The target was a type I restriction modification DNA specificity domain-containing protein from Actinomycetes.

Target sequence: MFIPDVFDTMAASKSWYDRVHLVQGPGRNLYLSQTQAANSIADVVADQTGQKERGNCITVTLKTQATFYQPAPFYTAQNFLIFRHKRLDEASGLFLVTTMRRALQKFSWGYGVSMARLRATRIMVPVTTDADGETVVDWAGMAQYGRALRVRAERRLEPVLEVA

Starting minibinder sequence: MKKFDFSSKELTEFPHLLLKDWIQYLLSKILAELKKKEKKIKNSGGGGFEDSFKEKAKSFEKKAEKFIEQ

All structures and effects on binding were predicted by computation rather than measured.

The first variant carried the binder swaps Phe6→Leu, Asp21→Thr and Lys29→Met. Phe6 had touched target Met124, while Asp21 and Lys29, in the first helix, formed salt bridges with target Arg101 and Glu90. The variant ranked level with the start, which remained the working design. Both bridges disappeared, perhaps offset by new packing of Thr21 against target Leu94 and Met29 against target Asn39 and Pro71.

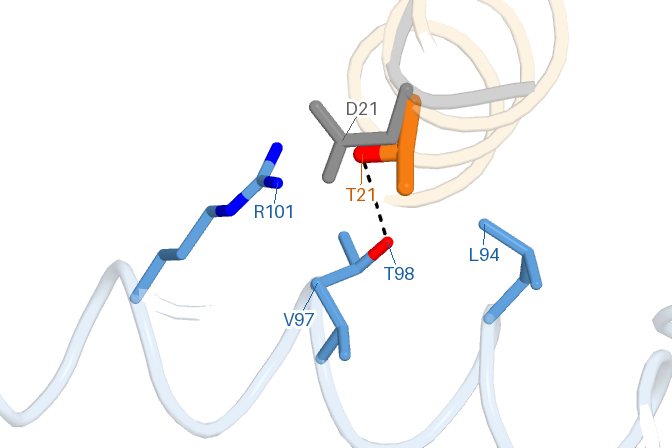
Asp21→Thr beside target Leu94, Thr98 and Arg101, with the old side chain gray, the new one orange and target residues blue. Each close-up shows one of several predicted models, with close polar atoms joined by dashes; some don't hold up in repeat predictions, and the text doesn't count them.

Variant 2 combined Phe4→Ala, Asp21→Glu, Ile30→Val and Lys36→Glu. Phe4, in the N-terminal loop, had rested on target Phe95 and Pro126, Ile30 on target Leu161, and Lys36 on target Arg28, Leu30 and Val44. Predicted binding hardly changed, and the swaps were dropped. Ala4 and Val30 only grazed the target, but Glu21 kept the Arg101 bridge and Glu36 paired with Arg28, possibly compensating.

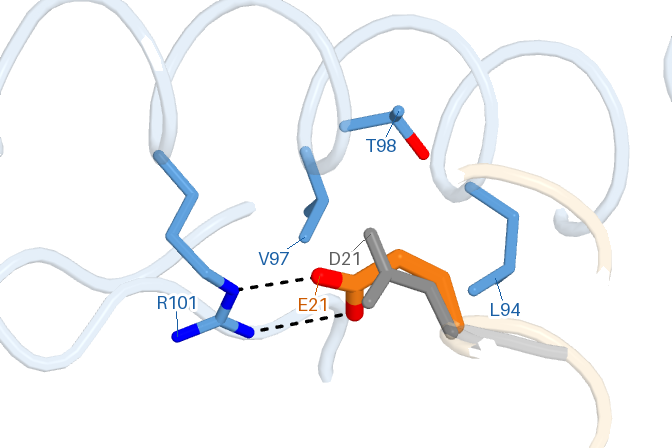
Asp21→Glu beside target Leu94, Thr98 and Arg101.

Variant 3 introduced Leu26→Trp, Lys39→Arg and Phe67→Gln. Leu26 had contacted target Leu157, and Lys39 target Gln24, Asp43 and Val44. Phe67, in the second helix, covered target Arg156, Leu157 and Val160. The variant ranked lower. Trp26 added target Glu154 and Arg39 kept a salt bridge to Asp43, but Gln67 reached only Arg156. Lost nonpolar cover may have contributed, although no swap was tested alone.

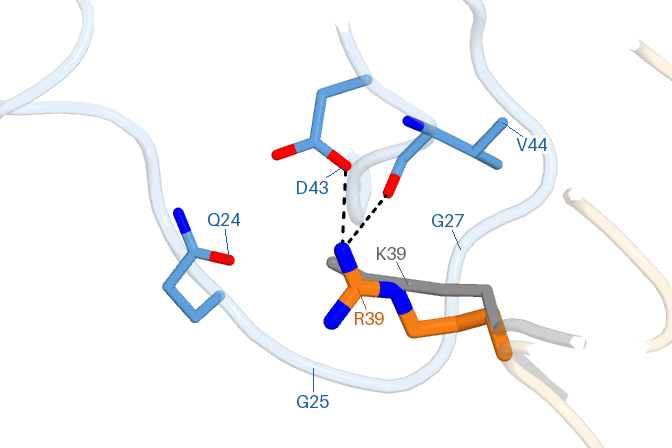
Lys39→Arg near target Gln24, Asp43 and Val44.

Next came Phe4→Met, Trp22→Ile, Ile23→Met and Ser28→Ala. Trp22 had sat between the target helices bearing Leu94 and Leu149, hydrogen-bonded to the target Gly146 backbone. Ile23 touched target Ala153 and Leu157, and Ser28 target Ala38 and Asn39. This variant matched the working design in silico without replacing it. Ile22 kept part of the packing but lost the hydrogen bond, and Met4 found no stable partner. Met23 extended to target Arg156, which may have offset some of the loss.

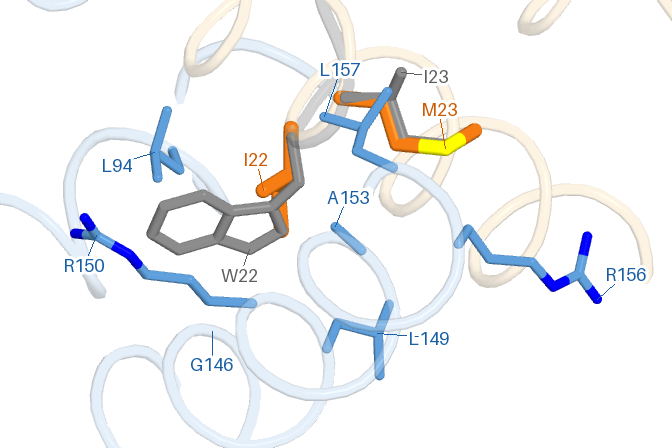
Trp22→Ile and Ile23→Met among target Leu94, Gly146, Leu149, Ala153 and Leu157.

Variant 5 contained Phe14→Met, Lys36→Tyr, Lys39→His and Phe67→Leu. Phe14 had lain against target Phe95, Thr98, Thr99 and Tyr145, and both lysines against target Val44. The ranking was about the same, so the starting design stayed. Met14 and Leu67 covered less of the target, a loss possibly balanced by hydrogen bonds from His39 to the backbone of target Gly25 and Val44.

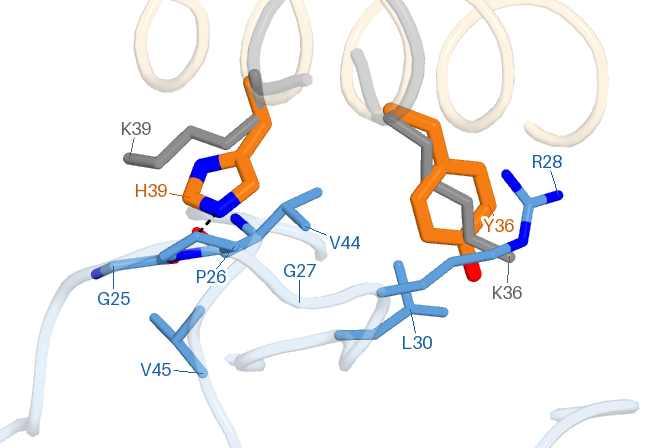
Lys39→His and Lys36→Tyr near target Gly25, Arg28, Leu30 and Val44.

In variant 6, the swaps were Tyr25→Asn, Lys40→Tyr and Phe67→Ser. Tyr25 had nestled among target Tyr69, Pro71 and Leu94 and hydrogen-bonded to target Glu90, while Lys40 lay near the like-charged target Arg28. The variant was predicted to bind far worse. It could not be placed reliably on the target, so new contacts could not be read. Replacing both Tyr25 and Phe67 with small polar residues plausibly removed important anchoring.

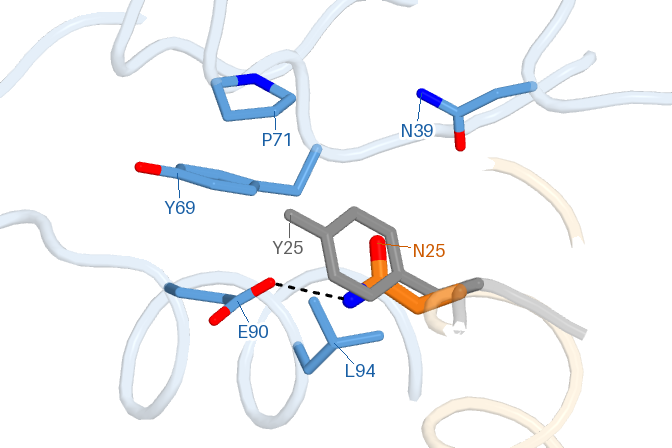
Tyr25→Asn with target Tyr69, Pro71, Glu90 and Leu94.

Variant 7 joined Pro15→Phe and Leu17→Trp with Tyr25→Ala. Pro15 had brushed target Tyr145 and Leu149, and Leu17 leaned on target Arg102. This combination ranked far lower, again without a dependable binding geometry. The shared loss of Tyr25 suggested that it was an anchor, though the accompanying swaps could have contributed in both cases.

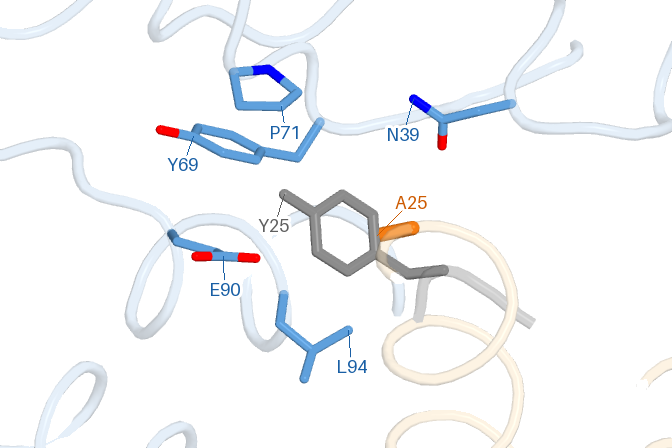
Tyr25→Ala with target Tyr69, Pro71, Glu90 and Leu94.

Variant 8 carried Lys2→Leu, Phe4→Met, Asp5→Gly and Pro15→Arg. Lys2 had lacked a stable partner, Phe4 touched target Phe95 and Pro126, and Asp5 and Pro15 made only glancing contacts. The variant outperformed the start in silico and became the working design. Leu2 settled against target Phe95, Pro126, Gly141 and Tyr145, while Met4 spanned target Phe95, Met124, Val125 and Pro126. Between them, binder Lys3 formed a backbone hydrogen bond with the backbone of target Val127. Arg15 met target Leu149 despite the nearby positive charge of target Arg152. The gain probably came from seating the loop on this nonpolar patch. Met4 had not engaged it in variant 4, suggesting that it needed the other swaps.

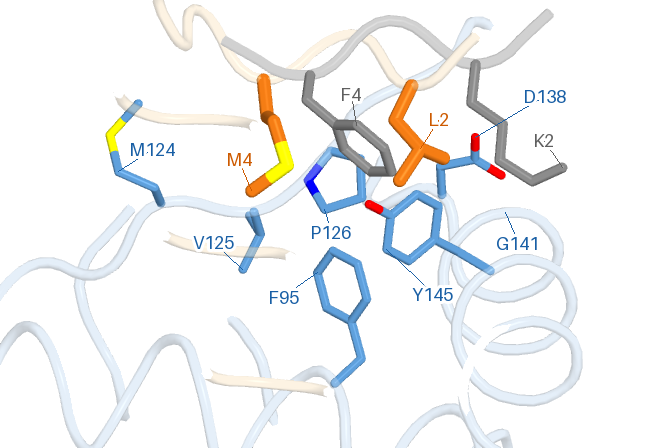
Phe4→Met and Lys2→Leu beside target Phe95, Met124, Pro126 and Tyr145.

Phe14→Met, Leu18→Ile and Leu27→Met followed. Phe14 and Leu18 had shared the target surface around Phe95 and Thr98, and Leu27 touched target Leu157. Predicted binding was worse. Met27 kept its contact, but Met14 lost target Thr99 and Arg102, and Ile18 lost target Leu94. The binder loop also lost its bond to target Val127, so altered helix packing may have unsettled it.

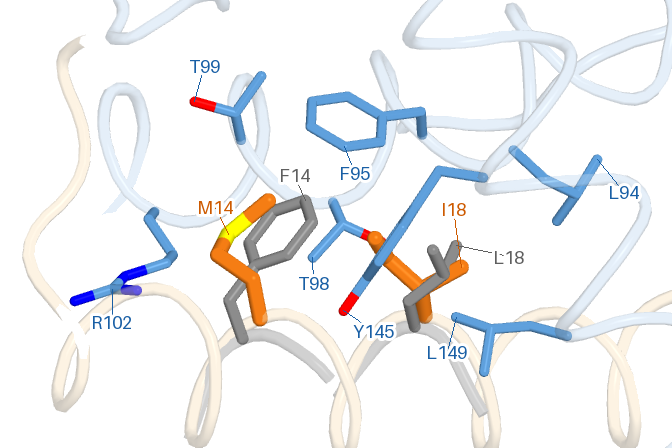
Leu18→Ile and Phe14→Met near target Leu94, Phe95, Thr98 and Tyr145.

Variant 10 introduced Ala32→Arg, Lys36→Phe and Asn43→Asp farther along the first helix. Ala32 had grazed target Ile41, Lys36 touched target Val44, and Asn43 skimmed target Gly25 and Pro26. The variant ranked higher and became the working design. Arg32 lay against target Leu30 and Ile41, and Phe36 covered target Arg28, Leu30 and Val44. Binder Asp43 met target Pro26 and hydrogen-bonded to the target Gly27 backbone, while binder Glu33 gained a salt bridge to target Arg28. Together, the swaps probably secured this end of the helix through fuller packing and added polar bonds.

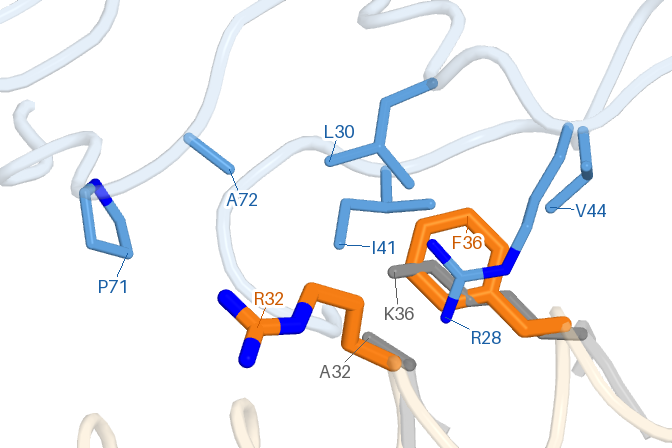
Lys36→Phe and Ala32→Arg beside target Arg28, Leu30, Ile41 and Val44.

Variant 11 combined Leu11→Phe, Ile23→Gln and Ile30→Lys. Leu11 had scarcely reached target Tyr145, Ile23 contacted target Ala153, Arg156 and Leu157, and Ile30 touched target Leu161. The ranking held steady, and the swaps were not kept. Phe11 made no lasting contact, while Gln23 retained Ala153 and Leu157 and Lys30 retained Leu161. The carbon portions of these polar side chains may have supplied enough packing.

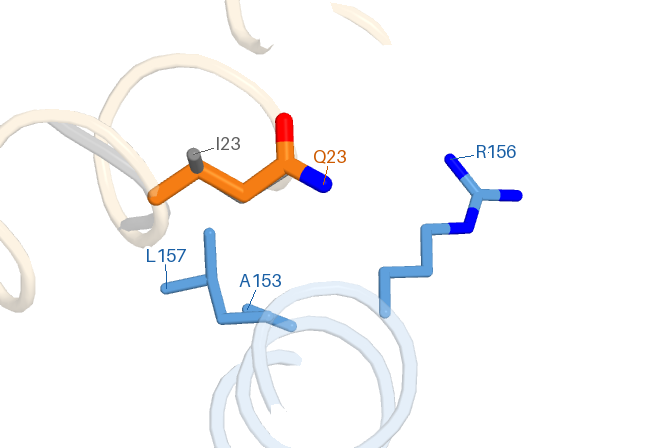
Ile23→Gln beside target Ala153, Arg156 and Leu157.

The swaps in variant 12 were Leu2→Glu, Phe6→Leu, Glu10→Arg and Asp21→Glu. Leu2 had occupied the target Phe95 patch, Phe6 touched target Arg102 and Met124, Glu10 had no regular partner, and Asp21 bonded to target Thr98 and Arg101. The variant underperformed in silico. Glu2 left the patch, the bond to target Val127 disappeared, and Arg10 brought positive charge near Arg102. Glu21 kept its salt bridge. Because the swaps at 6 and 21 had appeared in neutral variants, those at 2 and 10 were the likelier causes.

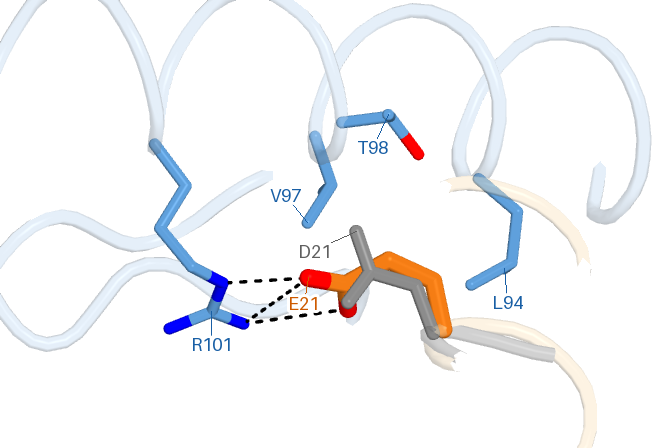
Asp21→Glu near target Leu94, Val97, Thr98 and Arg101.

Variant 13 contained Phe14→Ile, Leu17→Val, Leu19→Ile and Lys35→Arg. On the target, Phe14 had covered Phe95, Thr98 and Thr99, Leu17 touched Arg102, Leu19 ran along the Leu149 helix, and Lys35 met Ile41. It was predicted to bind worse. Ile14 made only faint contact, Val17 shifted to target Thr98, Ile19 lost target Arg156, and Arg35 bonded to the Ile41 backbone. The loop again lost its bond to target Val127. The β-branched replacements may have fitted the helix and its facing surface poorly.

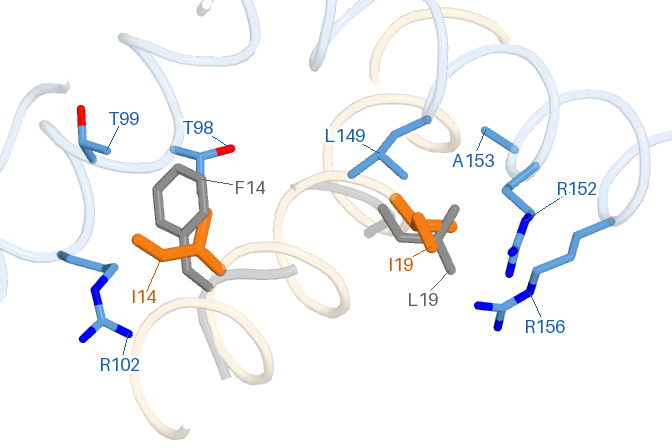
Leu19→Ile and Phe14→Ile near target Thr98, Arg102, Leu149 and Arg156.

Variant 14 carried Ser8→Gly, Leu19→Phe and Lys63→Arg. Of the old residues, only Leu19 had made substantial contact, with target Leu149, Arg152, Ala153 and Arg156. The variant ranked alongside the working design, which was retained. Phe19 kept the same partners, suggesting room for a ring, and neither Gly8 nor Arg63 engaged the target consistently.

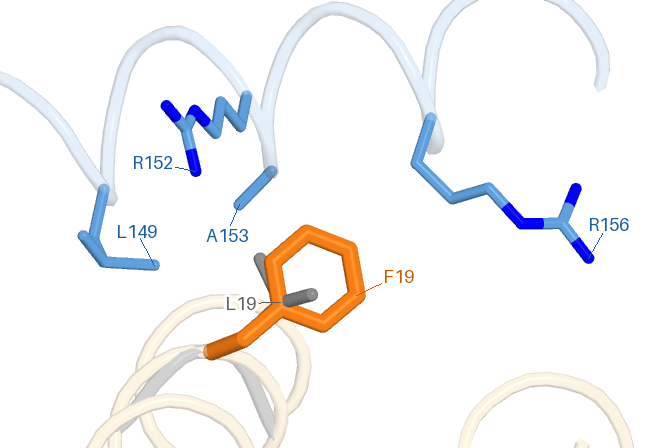
Leu19→Phe beside target Leu149, Arg152, Ala153 and Arg156.

Variant 15 brought together Phe6→Leu, Leu17→Gln and Phe67→Thr. Phe6 and Leu17 had both touched target Arg102, and Phe67 target Arg156, Leu157 and Val160. Predicted binding was essentially unchanged, and nothing was carried forward. On the target, Leu6 reached only Met124, Gln17 only Thr98, and Thr67 only Val160. The contacts did not explain this tolerance, but it argued against loss of Phe67 alone accounting for variants 3 and 6.

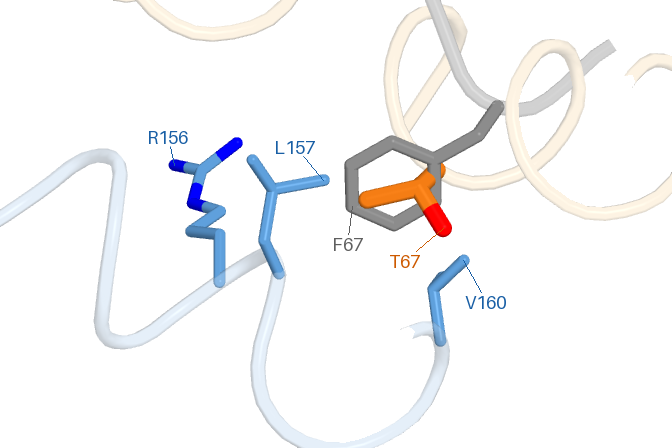
Phe67→Thr beside target Arg156, Leu157 and Val160.

Variant 16 combined Phe6→Leu, Ser28→His, Lys29→Phe and Lys35→Ile. Ser28 had touched target Ala38 and Asn39, Lys29 paired with target Glu90, and Lys35 rested on target Ile41. It performed comparably in silico and was not adopted. Leu6 lost target Arg102, His28 kept its partners, Phe29 traded the salt bridge for target Pro71, and Ile35 added target Asp43 and Val44. Gains and losses may have cancelled.

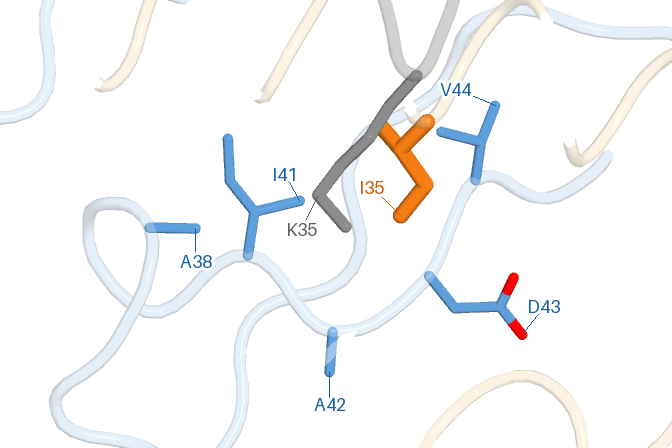
Lys35→Ile near target Ile41, Asp43 and Val44.

The best design was variant 10, carrying Lys2→Leu, Phe4→Met, Asp5→Gly, Pro15→Arg, Ala32→Arg, Lys36→Phe and Asn43→Asp. It ranked far higher than the start, and its interface was predicted with confidence.

Final sequence: MLKMGFSSKELTEFRHLLLKDWIQYLLSKILRELKFKEKKIKDSGGGGFEDSFKEKAKSFEKKAEKFIEQ

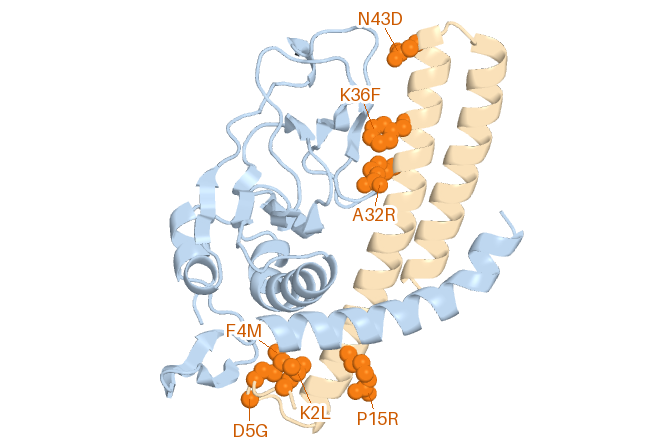
The final complex, with the target pale blue, the binder pale orange and side chains that differ from the start as orange spheres.

Overall, the predictions favored a binder held at both ends of its central helical interface. At the N-terminus, they favored nonpolar Leu2 and Met4 on target Phe95 and Pro126, with backbone pairing to target Val127. At the other end, they favored the combination of long Arg32, aromatic Phe36 and hydrogen-bonding Asp43 against the target surface around Gly27, Leu30 and Val44. In between, the apparent supports were aromatic Phe14, aliphatic Leu18 and especially Tyr25, with its ring against target Leu94 and its hydroxyl bonded to target Glu90. Trp22 packed extensively, although a variant with isoleucine there held its rank, and binder positions 6, 21, 23, 28, 29, 30 and 67 also tolerated some change. The combinations disfavored by the predictions included those with a small residue at 25, methionine or isoleucine at 14 alongside β-branched swaps at 17 to 19, or glutamate at 2 together with positive charge near target Arg102.